# Mutating a helical minibinder against a Chryseobacterium mobilization protein

The surface covered by the binder was a long, mostly helical face of a mobilization protein from Chryseobacterium, with charged side chains near its middle and hydrophobic ones toward one end. Two helices of the 94-residue minibinder lay along it. All structures and binding effects came from computational prediction, not measurement.

Target sequence: MLTNVASKSDIKKELEKYQFHAEIHLSENPEEVILWANEALVYLGRTAKLIADAQYHRDRKMRSELTEQLKLITSFAPSTANKFVDSLMEEESYLLKWAERLNAAFARQIDFARTIISKAKEELKYTNNG

Starting binder: SKQKLFEKAKKDFKEFLEELIEQFEEEADKLIDNNYERNEELISDGDDEEYAYRYYESSYELDRLIRFAFMFLIEMVAIFPAFFNKLKKKFKKQ

Computed backbone of the complex, before any changes:
């Protein structure tokens, strides 16, 4: 197993932390938005890493479980086989989907923050223009 | 004897399937490790939005490849009893 992959329990702990931050209501104060956006940029990068970590665990689980089934020499219809394969990685798929949702949420928050900051800069031009 | 030939054919085919399964394990694990390492390089290059999209596409293709190889191996395993029934009939005629 690769040494840079976070454990499943560590992935879960980090996702719980970032879920809390994703639920924070955004202020319209530009200074607060800048601080919030800086945090979101860090979490965007961290959740991208957690996506890779969760996917690694999911891929390894799928390969190991498929090998066990081949050893049992079981016969499945193709549609049943796919449903069965999907059921083998429930925890790993849950973590992957959660990391994907948080990463998308932070990307949207950054996009919104860029709009707020751009609007505030435009307003400063009109108020501070000498 | 005819029975000895049949039992050897069964053993040889089982050994062949076991080798294919071992090759699947080795090659699949290499692909999984390589995909993770490549994606970690992309993350360290600092484009997280593009990385999330590209990583998902790459992992989807890898997932599909592994499932396809599994389905192929299931088909090979299902042939096992049919193959030996045909072989048994040939030995009976000779």
């Amino acid at each position: 197993m690769l040494t840079n992959v976070a454990s499943k329990s560590d992935i879960k702990k980090e996702l719980e932390k970032y879920q809390f931050h994703a639920e924070i209501h955004l202020s319209e104060n530009p200074e607060e938005v800048i601080l919030w956006a800086n945090e979101a940029l860090v979490y965007l990068g961290r959740t991208a890493k957690l996506i890779a970590d969760a996917q690694y665990h999911r891929d390894r689980k799928m390969r190991s479980e498929l090998t066990e089934q081949l050893k049992l020499i079981t016969s499945f219809a193709p549609s049943t086989a796919n449903k069965f394969v999907d059921s083998l990685m429930e925890e790993e798929s849950y973590l992957l989907k959660w990391a994907e949702r948080l990463n998308a949420a932070f990307a949207r928050q950054i996009d919104f923050a860029r709009t707020i900051i751009s609007k505030a800069k435009e307003e400063l031009k009109y108020t501070n223009n000498g | 004897s005819k029975q000895k030939l049949f039992e050897k054919a069964k053993k040889d085919f089982k050994e062949f399937l076991e080798e294919l399964i071992e090759q699947f394990e080795e090659e699949a694990d290499k692909l999984i490790d390589n995909n993770y390492e490549r994606n970690e390089e992309l993350i360290s290059d600092g484009d997280d939005e593009e990385y999330a999209y590209r990583y998902y596409e790459s992992s989807y293709e890898l997932d599909r490849l592994i499932r396809f190889a599994f389905m192929f191996l299931i088909e090979m395993v299902a042939i096992f009893p049919a193959f030996f029934n045909k072989l048994k009939k040939k030995f009976k005629k000779q």

Each step mutated the best binder so far, the incumbent, and was compared with it. Mutated residues were always the binder's, and the partners they touched were the target's.

## 1. Positions 29 and 67

Aspartate 29 was changed to tryptophan and arginine 67 to lysine. Asp29 had formed a salt bridge with the target's Arg63, while Arg67 touched Met62 and paired with Asp86, close to Arg58. Due to these mutations, the predicted interaction was undermined, and they were dropped. No reliable pose emerged. Trading a charge partner for a bulky ring was a possible cause, though neither change was isolated.

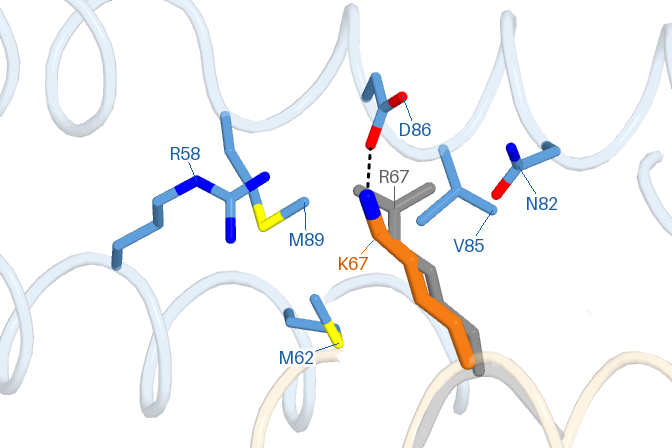
Arginine 67 to lysine near the target's Arg58, Met62 and Asp86, with the old side chain gray, the new orange and target residues blue. These views use one predicted model apiece and draw its polar contacts as dashes; only those that persist from model to model count as bonds in the text.

## 2. Positions 49 and 67

Glutamate 49, a loop residue grazing the target's Leu44, became methionine, and arginine 67, beside Met62 and Asp86, became glycine. The modelled interface was plausibly as stable as before, so the incumbent stayed. Neither new residue held a contact, and the pose shifted. The Arg67 salt bridge appeared dispensable.

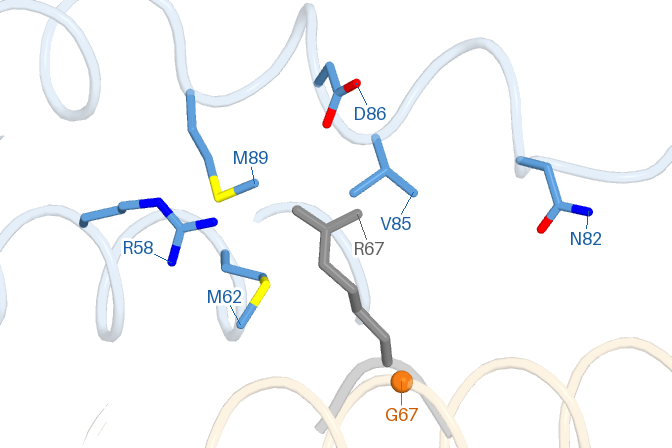
Arginine 67 to glycine near the target's Arg58, Met62 and Asp86.

## 3. Positions 25 and 55

Glutamate 25 went to glutamine and tyrosine 55 to leucine. Glu25 had bridged to the target's Arg63 and touched Thr67; Tyr55 lay against Ile51, Ala52 and Gln55. The variant was predicted to bind about as effectively as the incumbent, which remained. Gln25 hydrogen-bonded to Arg63, and Leu55 covered Ala48, Ile51 and Ala52, so both apparently filled the old roles.

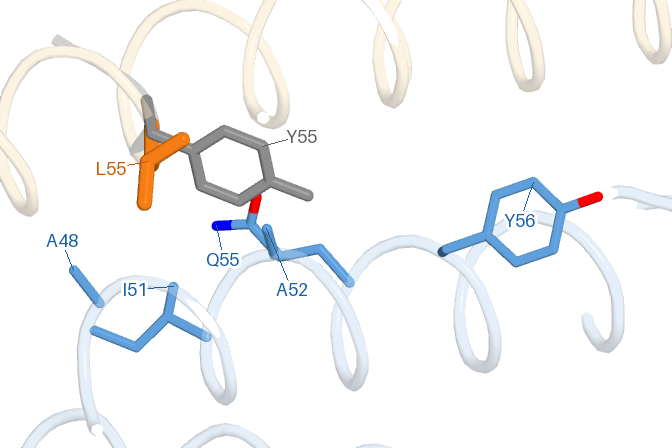
Tyrosine 55 to leucine beside the target's Ala48, Ile51, Ala52 and Gln55.

## 4. Positions 36 and 48

Tyrosine 36 was changed to leucine and aspartate 48 to tryptophan. Tyr36 had nestled among the target's Leu2, Asn4, Val5, Ala52 and Tyr56, hydrogen-bonding to Lys49, Asp53 and the Asn4 backbone; Asp48 only brushed Leu44. The mutations were expected to weaken the complex and were discarded. The binder could not be placed reliably. Leucine's side chain cannot hydrogen-bond, a likely liability here, although the tryptophan may have contributed.

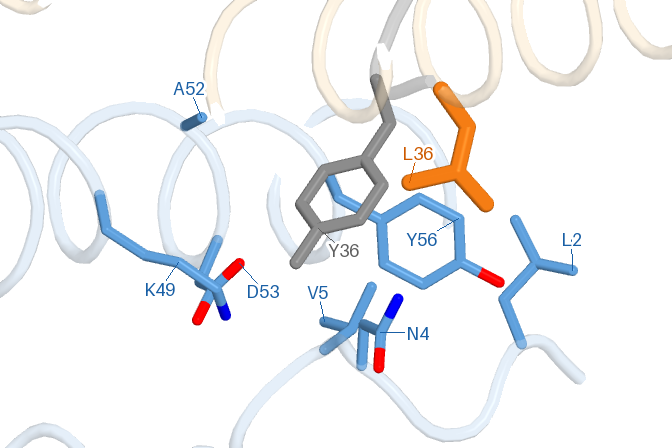
Tyrosine 36 to leucine among the target's Leu2, Asn4, Lys49, Asp53 and Tyr56.

## 5. Positions 29 and 55

Aspartate 29, paired with the target's Arg63, became glutamine, and tyrosine 55, hydrogen-bonded to the Ala52 backbone, became phenylalanine. The predicted interaction was essentially undisturbed, and the incumbent stood. Gln29 hydrogen-bonded to Arg63 and touched Arg60, while Phe55 rested on Ala48 and Ile51. The Tyr55 hydroxyl seemed unnecessary.

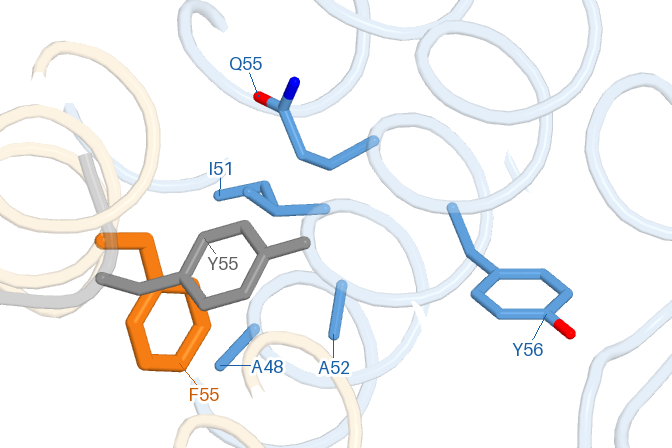
Tyrosine 55 to phenylalanine near the target's Ala48, Ile51 and Ala52.

## 6. Positions 63 and 81

Aspartate 63 went to glutamate and proline 81 to lysine. Asp63 had bridged to the target's Arg58 and touched Met62, near the like-charged Asp59; Pro81 had no lasting partner. The modelled interface was plausibly more stable, and both mutations were carried forward. In a shifted pose, Glu63 kept Met62 but lost the bridge and neighboured Asp86 instead, while Lys81 held no contact. The contacts offered little explanation, though removing a proline may have steadied the second helix.

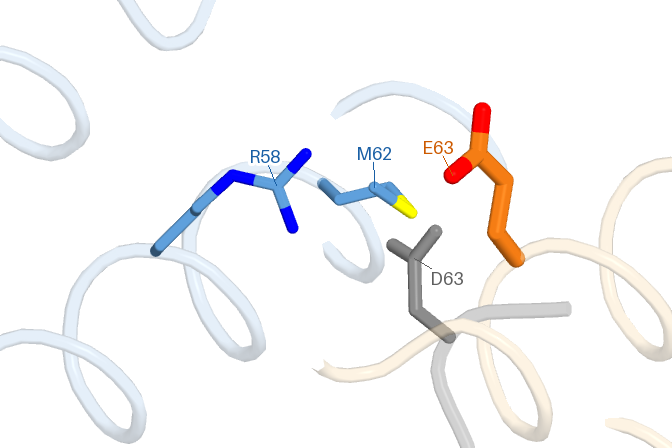
Aspartate 63 to glutamate beside the target's Arg58 and Met62.

## 7. Positions 53 and 67

Tyrosine 53, which skimmed the target's Leu44, Ala48 and Asn103, became phenylalanine, and arginine 67, paired with Asp86, became histidine. The variant was predicted to be about as effective a binder and was not adopted. Neither replacement engaged the target, again suggesting that Arg67 contributed little.

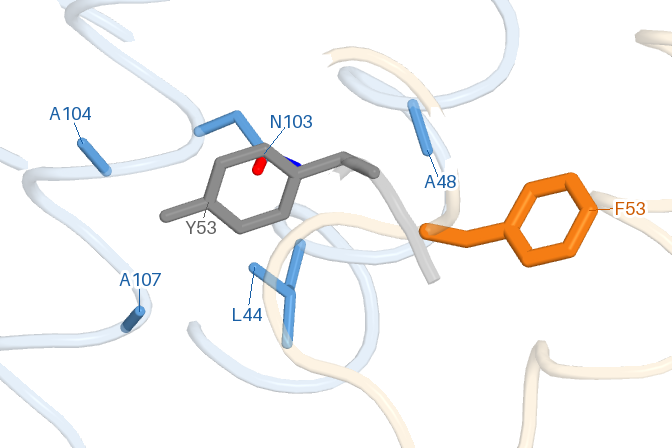
Tyrosine 53 to phenylalanine near the target's Leu44, Ala48 and Asn103.

## 8. Positions 39 and 52

Asparagine 39 was changed to methionine and alanine 52 to leucine. Asn39 had only grazed the target's Ala52, and the binder's alanine had no stable contact. The pair was expected to strengthen the complex and entered the incumbent. Met39 lay against the target's Ala52 and Gln55, Leu52 brushed Ile51 and Asn103, and the shifted pose restored the binder's Glu25 bridge to Arg63. Longer nonpolar side chains probably filled space better, though their shares could not be separated.

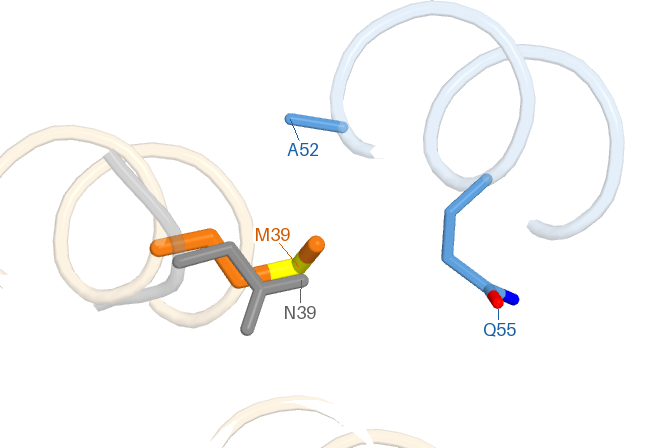
Asparagine 39 to methionine beside the target's Ala52 and Gln55.

## 9. Positions 24 and 29

Phenylalanine 24 went to isoleucine and aspartate 29 to glutamate. Phe24 had covered the target's Arg63, Leu66 and Leu70, and Asp29 bridged to Arg60 and Arg63. With these mutations the predicted interaction was undermined, and the incumbent stayed. Ile24 lost the ring's contacts, Glu29 kept only Arg60, and the binder's Asp33 lost its bridge to that arginine. Both poorer hydrophobic coverage and disturbed charge pairing could have mattered.

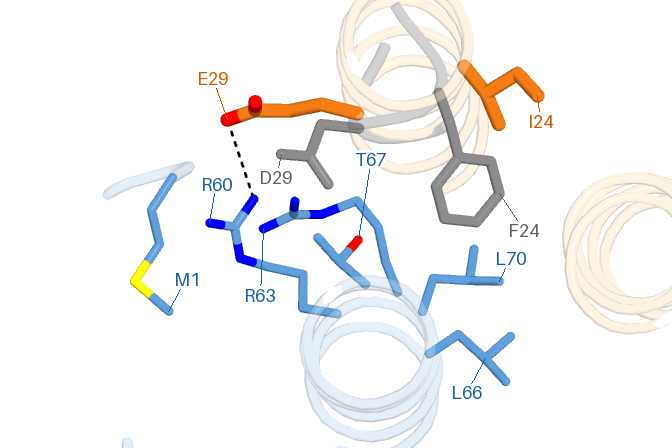
Aspartate 29 to glutamate and phenylalanine 24 to isoleucine near the target's Arg60, Arg63, Leu66 and Leu70.

## 10. Positions 27, 56 and 70

Glutamate 27 became alanine, tyrosine 56 glutamine, and phenylalanine 70 tyrosine. Glu27 had no regular partner, Tyr56 touched the target's Glu100, and Phe70 rested on Leu66, Gln69 and Leu70. The modelled interface was plausibly as stable as before, and none was kept. Tyr70 extended the ring's contacts and hydrogen-bonded to Gln69 and the Ala81 backbone, whereas Ala27 and Gln56 held none. Gains and losses may have cancelled.

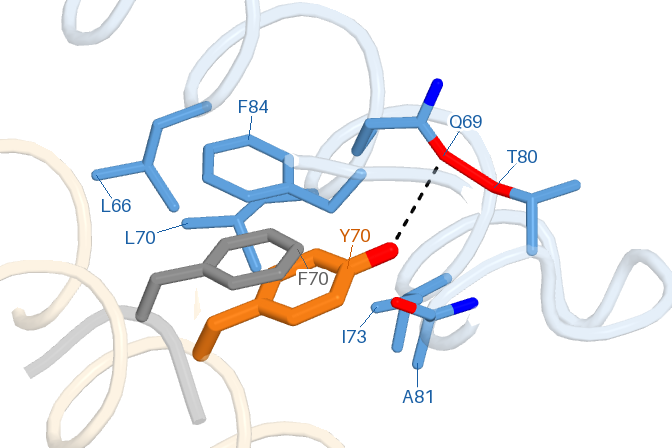
Phenylalanine 70 to tyrosine among the target's Leu66, Gln69, Leu70 and Ala81.

## 11. Positions 36, 40 and 59

Tyrosine 36 went to asparagine, glutamate 40 to lysine and serine 59 to arginine. Tyr36 had occupied its site by the target's Asp53, Glu40 hydrogen-bonded to Asn4, and Ser59 touched Gln55. Predicted binding roughly matched that of the incumbent, which was retained. Asn36 hydrogen-bonded to Asp53 and the Ala52 backbone, Lys40 paired with Asp53, and Arg59 with Glu100. Unlike leucine, asparagine preserved polar bonding, and the new salt bridges may have offset the missing ring.

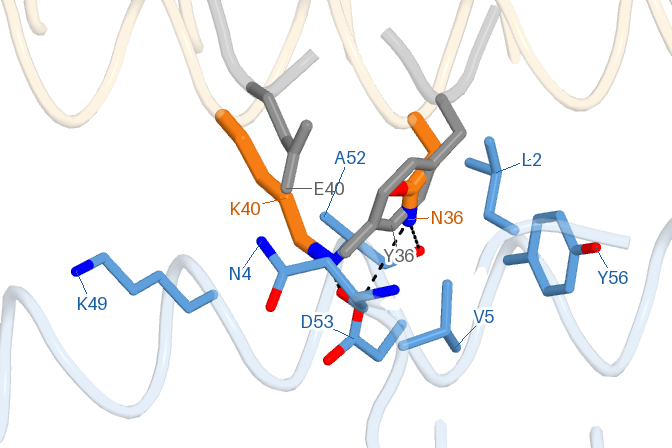
Tyrosine 36 to asparagine and glutamate 40 to lysine near the target's Asn4, Ala52 and Asp53.

## 12. Positions 17, 47 and 89

Leucine 17 was changed to methionine, aspartate 47 to proline and lysine 89 to glutamate. None had consistently touched the target. Together they were expected to strengthen the complex, and all were carried forward. Met17 reached the target's Thr74, Pro47 met Leu44 from the loop, and the binder's Phe80 gained Phe76; Glu89 stayed unengaged. Extra packing at both ends of the interface was the likely benefit.

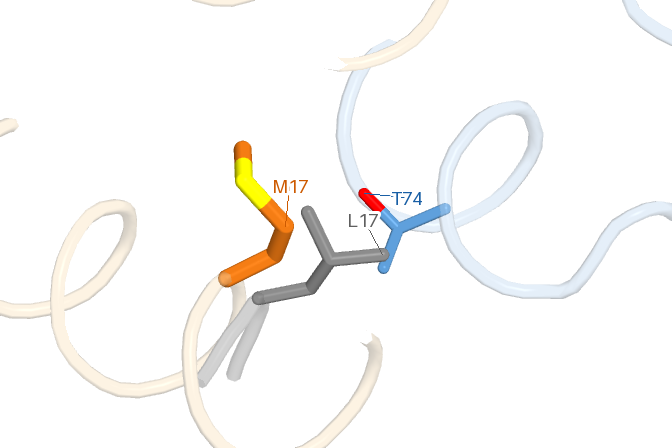
Leucine 17 to methionine beside the target's Thr74.

## 13. Positions 28, 29 and 73

Alanine 28 and aspartate 29 each went to glutamate, and leucine 73 to isoleucine. Ala28 had touched the target's Arg63, Asp29 paired with Arg60 and Arg63, and Leu73 met Leu70. The predicted interaction was undermined, so the mutations were dropped. Glu28 bridged to Arg63, Glu29 bridged only to Arg60, and Ile73 kept Leu70, but the binder's Phe24 lost Arg63 and Leu66. Longer acids may have crowded the neighbouring packing.

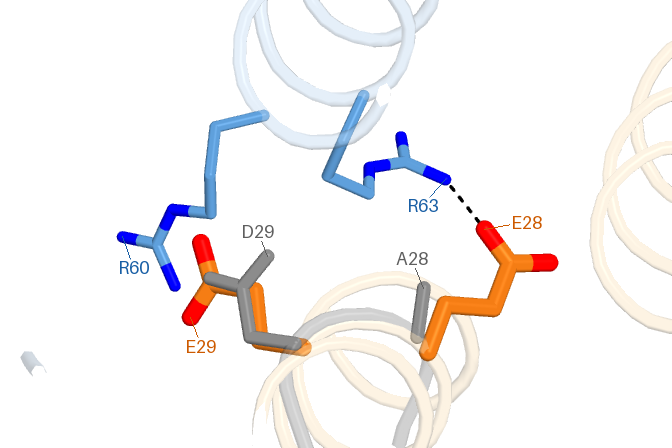
Aspartate 29 to glutamate and alanine 28 to glutamate beside the target's Arg60 and Arg63.

## 14. Positions 13 and 28

Phenylalanine 13, lightly touching the target's Phe76, became lysine, and alanine 28, against Arg63, became serine. The modelled interface was plausibly less stable, and the incumbent remained. Ser28 kept its contact, but Lys13 made none, and the binder's Lys10 and Phe80 both lost Phe76. This suggested that a hydrophobic cluster had loosened, although serine's poorer helix propensity could also have counted.

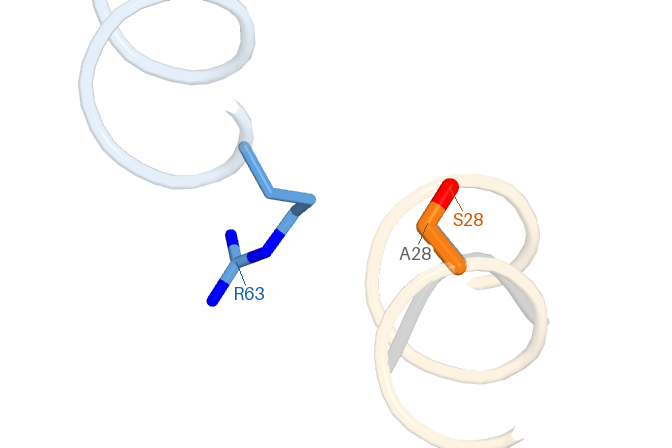
Alanine 28 to serine beside the target's Arg63.

## 15. Positions 25, 40 and 66

Glutamate 25 went to tryptophan, glutamate 40 to histidine and isoleucine 66 to glutamate. Glu25 had paired with the target's Arg63, Glu40 hydrogen-bonded to Asn4, and Ile66 touched Met62. The variant was predicted to be a weaker binder and was set aside. Trp25 lay on Arg63 and Leu66 without a bridge, His40 touched Lys49, and Glu66 paired with Arg58 but approached Asp59. The pose shifted, and the binder's Met17 and Ile21 lost Thr74 and Leu70, respectively, probably outweighing the new contacts.

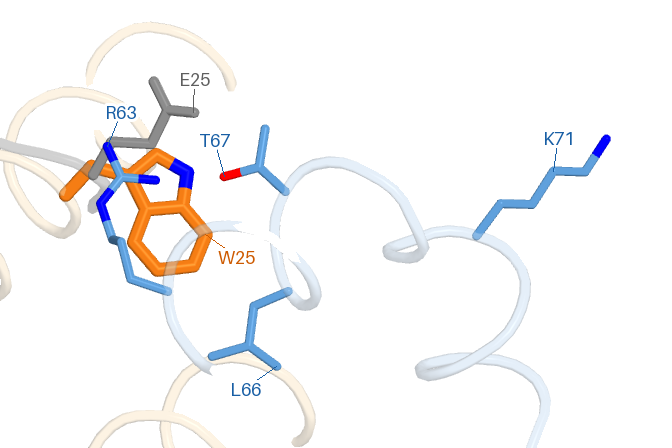
Glutamate 25 to tryptophan near the target's Arg63, Leu66 and Thr67.

## 16. Positions 43 and 77

Isoleucine 43, against the target's Ala48, became valine, and valine 77, against Ile73, became leucine. These mutations were expected to weaken the complex and were not kept. Both contacts survived and Leu77 also reached Thr74, but the binder's Met17 lost Thr74 and its Phe80 lost Phe76. The larger leucine may have displaced its neighbours.

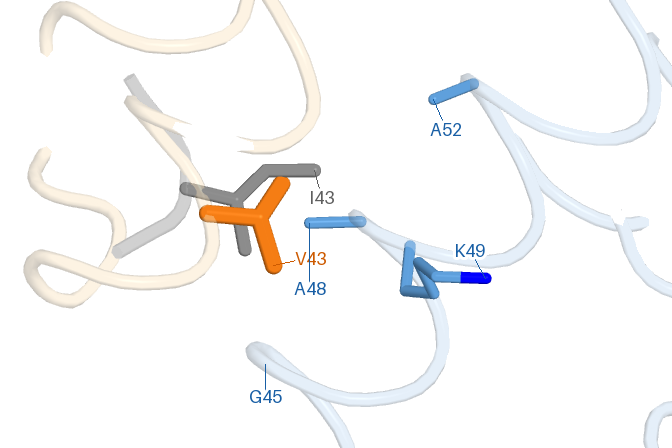
Isoleucine 43 to valine near the target's Ala48 and Lys49.

## 17. Positions 56 and 70

Tyrosine 56 was changed to glutamine and phenylalanine 70 to tyrosine. Tyr56 had touched the target's Glu100, and Phe70 lay on Leu66, Gln69, Leu70 and Asn82. Due to this pair, the predicted interaction was reinforced, and both were adopted. Gln56 only skimmed Glu100, while Tyr70 kept both leucines and hydrogen-bonded to Gln69, a plausible source of the gain. The same pair had made no clear difference in step 10, alongside Ala27 and on an earlier incumbent, so context evidently mattered.

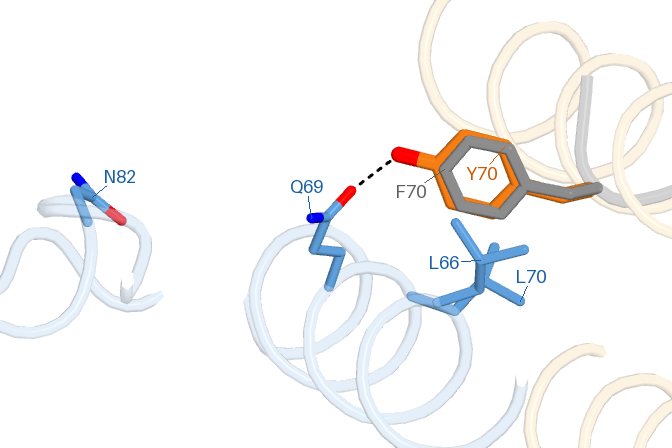
Phenylalanine 70 to tyrosine beside the target's Leu66, Gln69 and Leu70.

## 18. Positions 13 and 73

Phenylalanine 13, resting on the target's Phe76, became alanine, and leucine 73, against Leu70, became isoleucine. The modelled interface was plausibly less stable, and the incumbent stood. Ile73 kept Leu70, but Ala13 made no contact and the binder's Phe80 again lost Phe76. As in step 14, this implicated the missing ring, although isoleucine 73 had also featured in step 13.

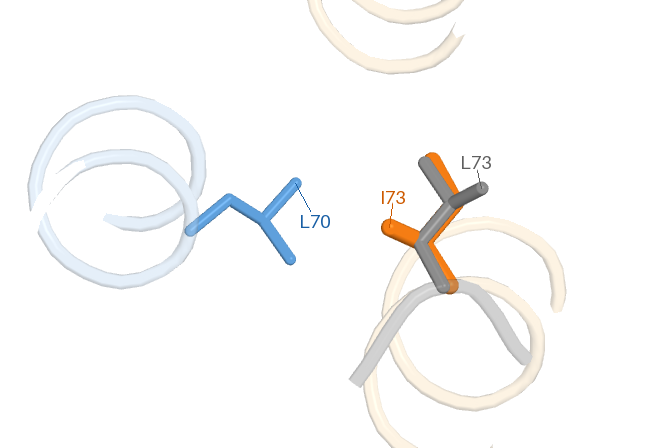
Leucine 73 to isoleucine beside the target's Leu70.

## What the target favored

The best design came from step 17 and combined the mutations of steps 6, 8, 12 and 17. Its interface was confidently modelled, and its predicted binding was far better than the starting design's.

Final binder: SKQKLFEKAKKDFKEFMEELIEQFEEEADKLIDNNYERMEELISDGPDEEYLYRYQESSYELERLIRFAYMFLIEMVAIFKAFFNKLKEKFKKQ

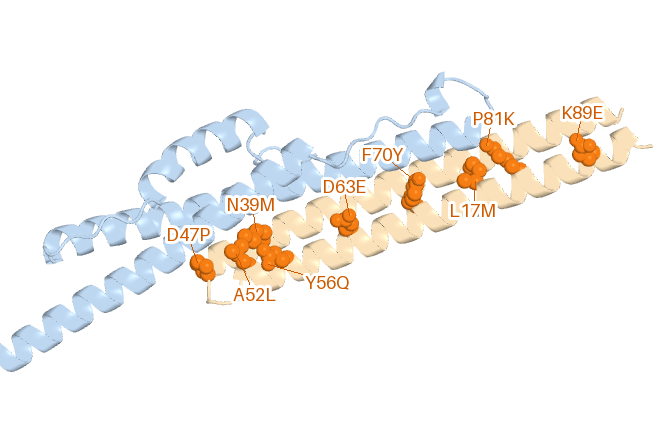
The final complex, with the target pale blue, the binder pale orange and side chains differing from the start as orange spheres.

Because mutations came in groups, individual preferences remained inferences. The predictions favored hydrophobic coverage of the target's Leu66, Leu70, Ile73, Thr74 and Phe76, supplied by the binder's Phe13, Met17, Ile21, Phe24, Leu73, Val77 and Phe80, with Tyr70 adding a hydrogen bond to Gln69. Centrally, the target's Arg60 and Arg63 suited the binder's Glu25, Asp29 and Asp33, beside a small Ala28; glutamine was tolerated at 25 or 29. Near the target's Asp53, binder position 36 favored a hydrogen-bonding side chain, with nonpolar residues at 39, 43 and 55 covering Ala48, Ile51 and Ala52.

The predictions argued against removing the rings at binder positions 13 and 24, placing tryptophan at 25 or 29, lengthening Asp29 to glutamate or Val77 to leucine, and putting leucine at 36 or a proline within the second helix at 81. They gave little reason to seek new salt bridges at the expense of established packing.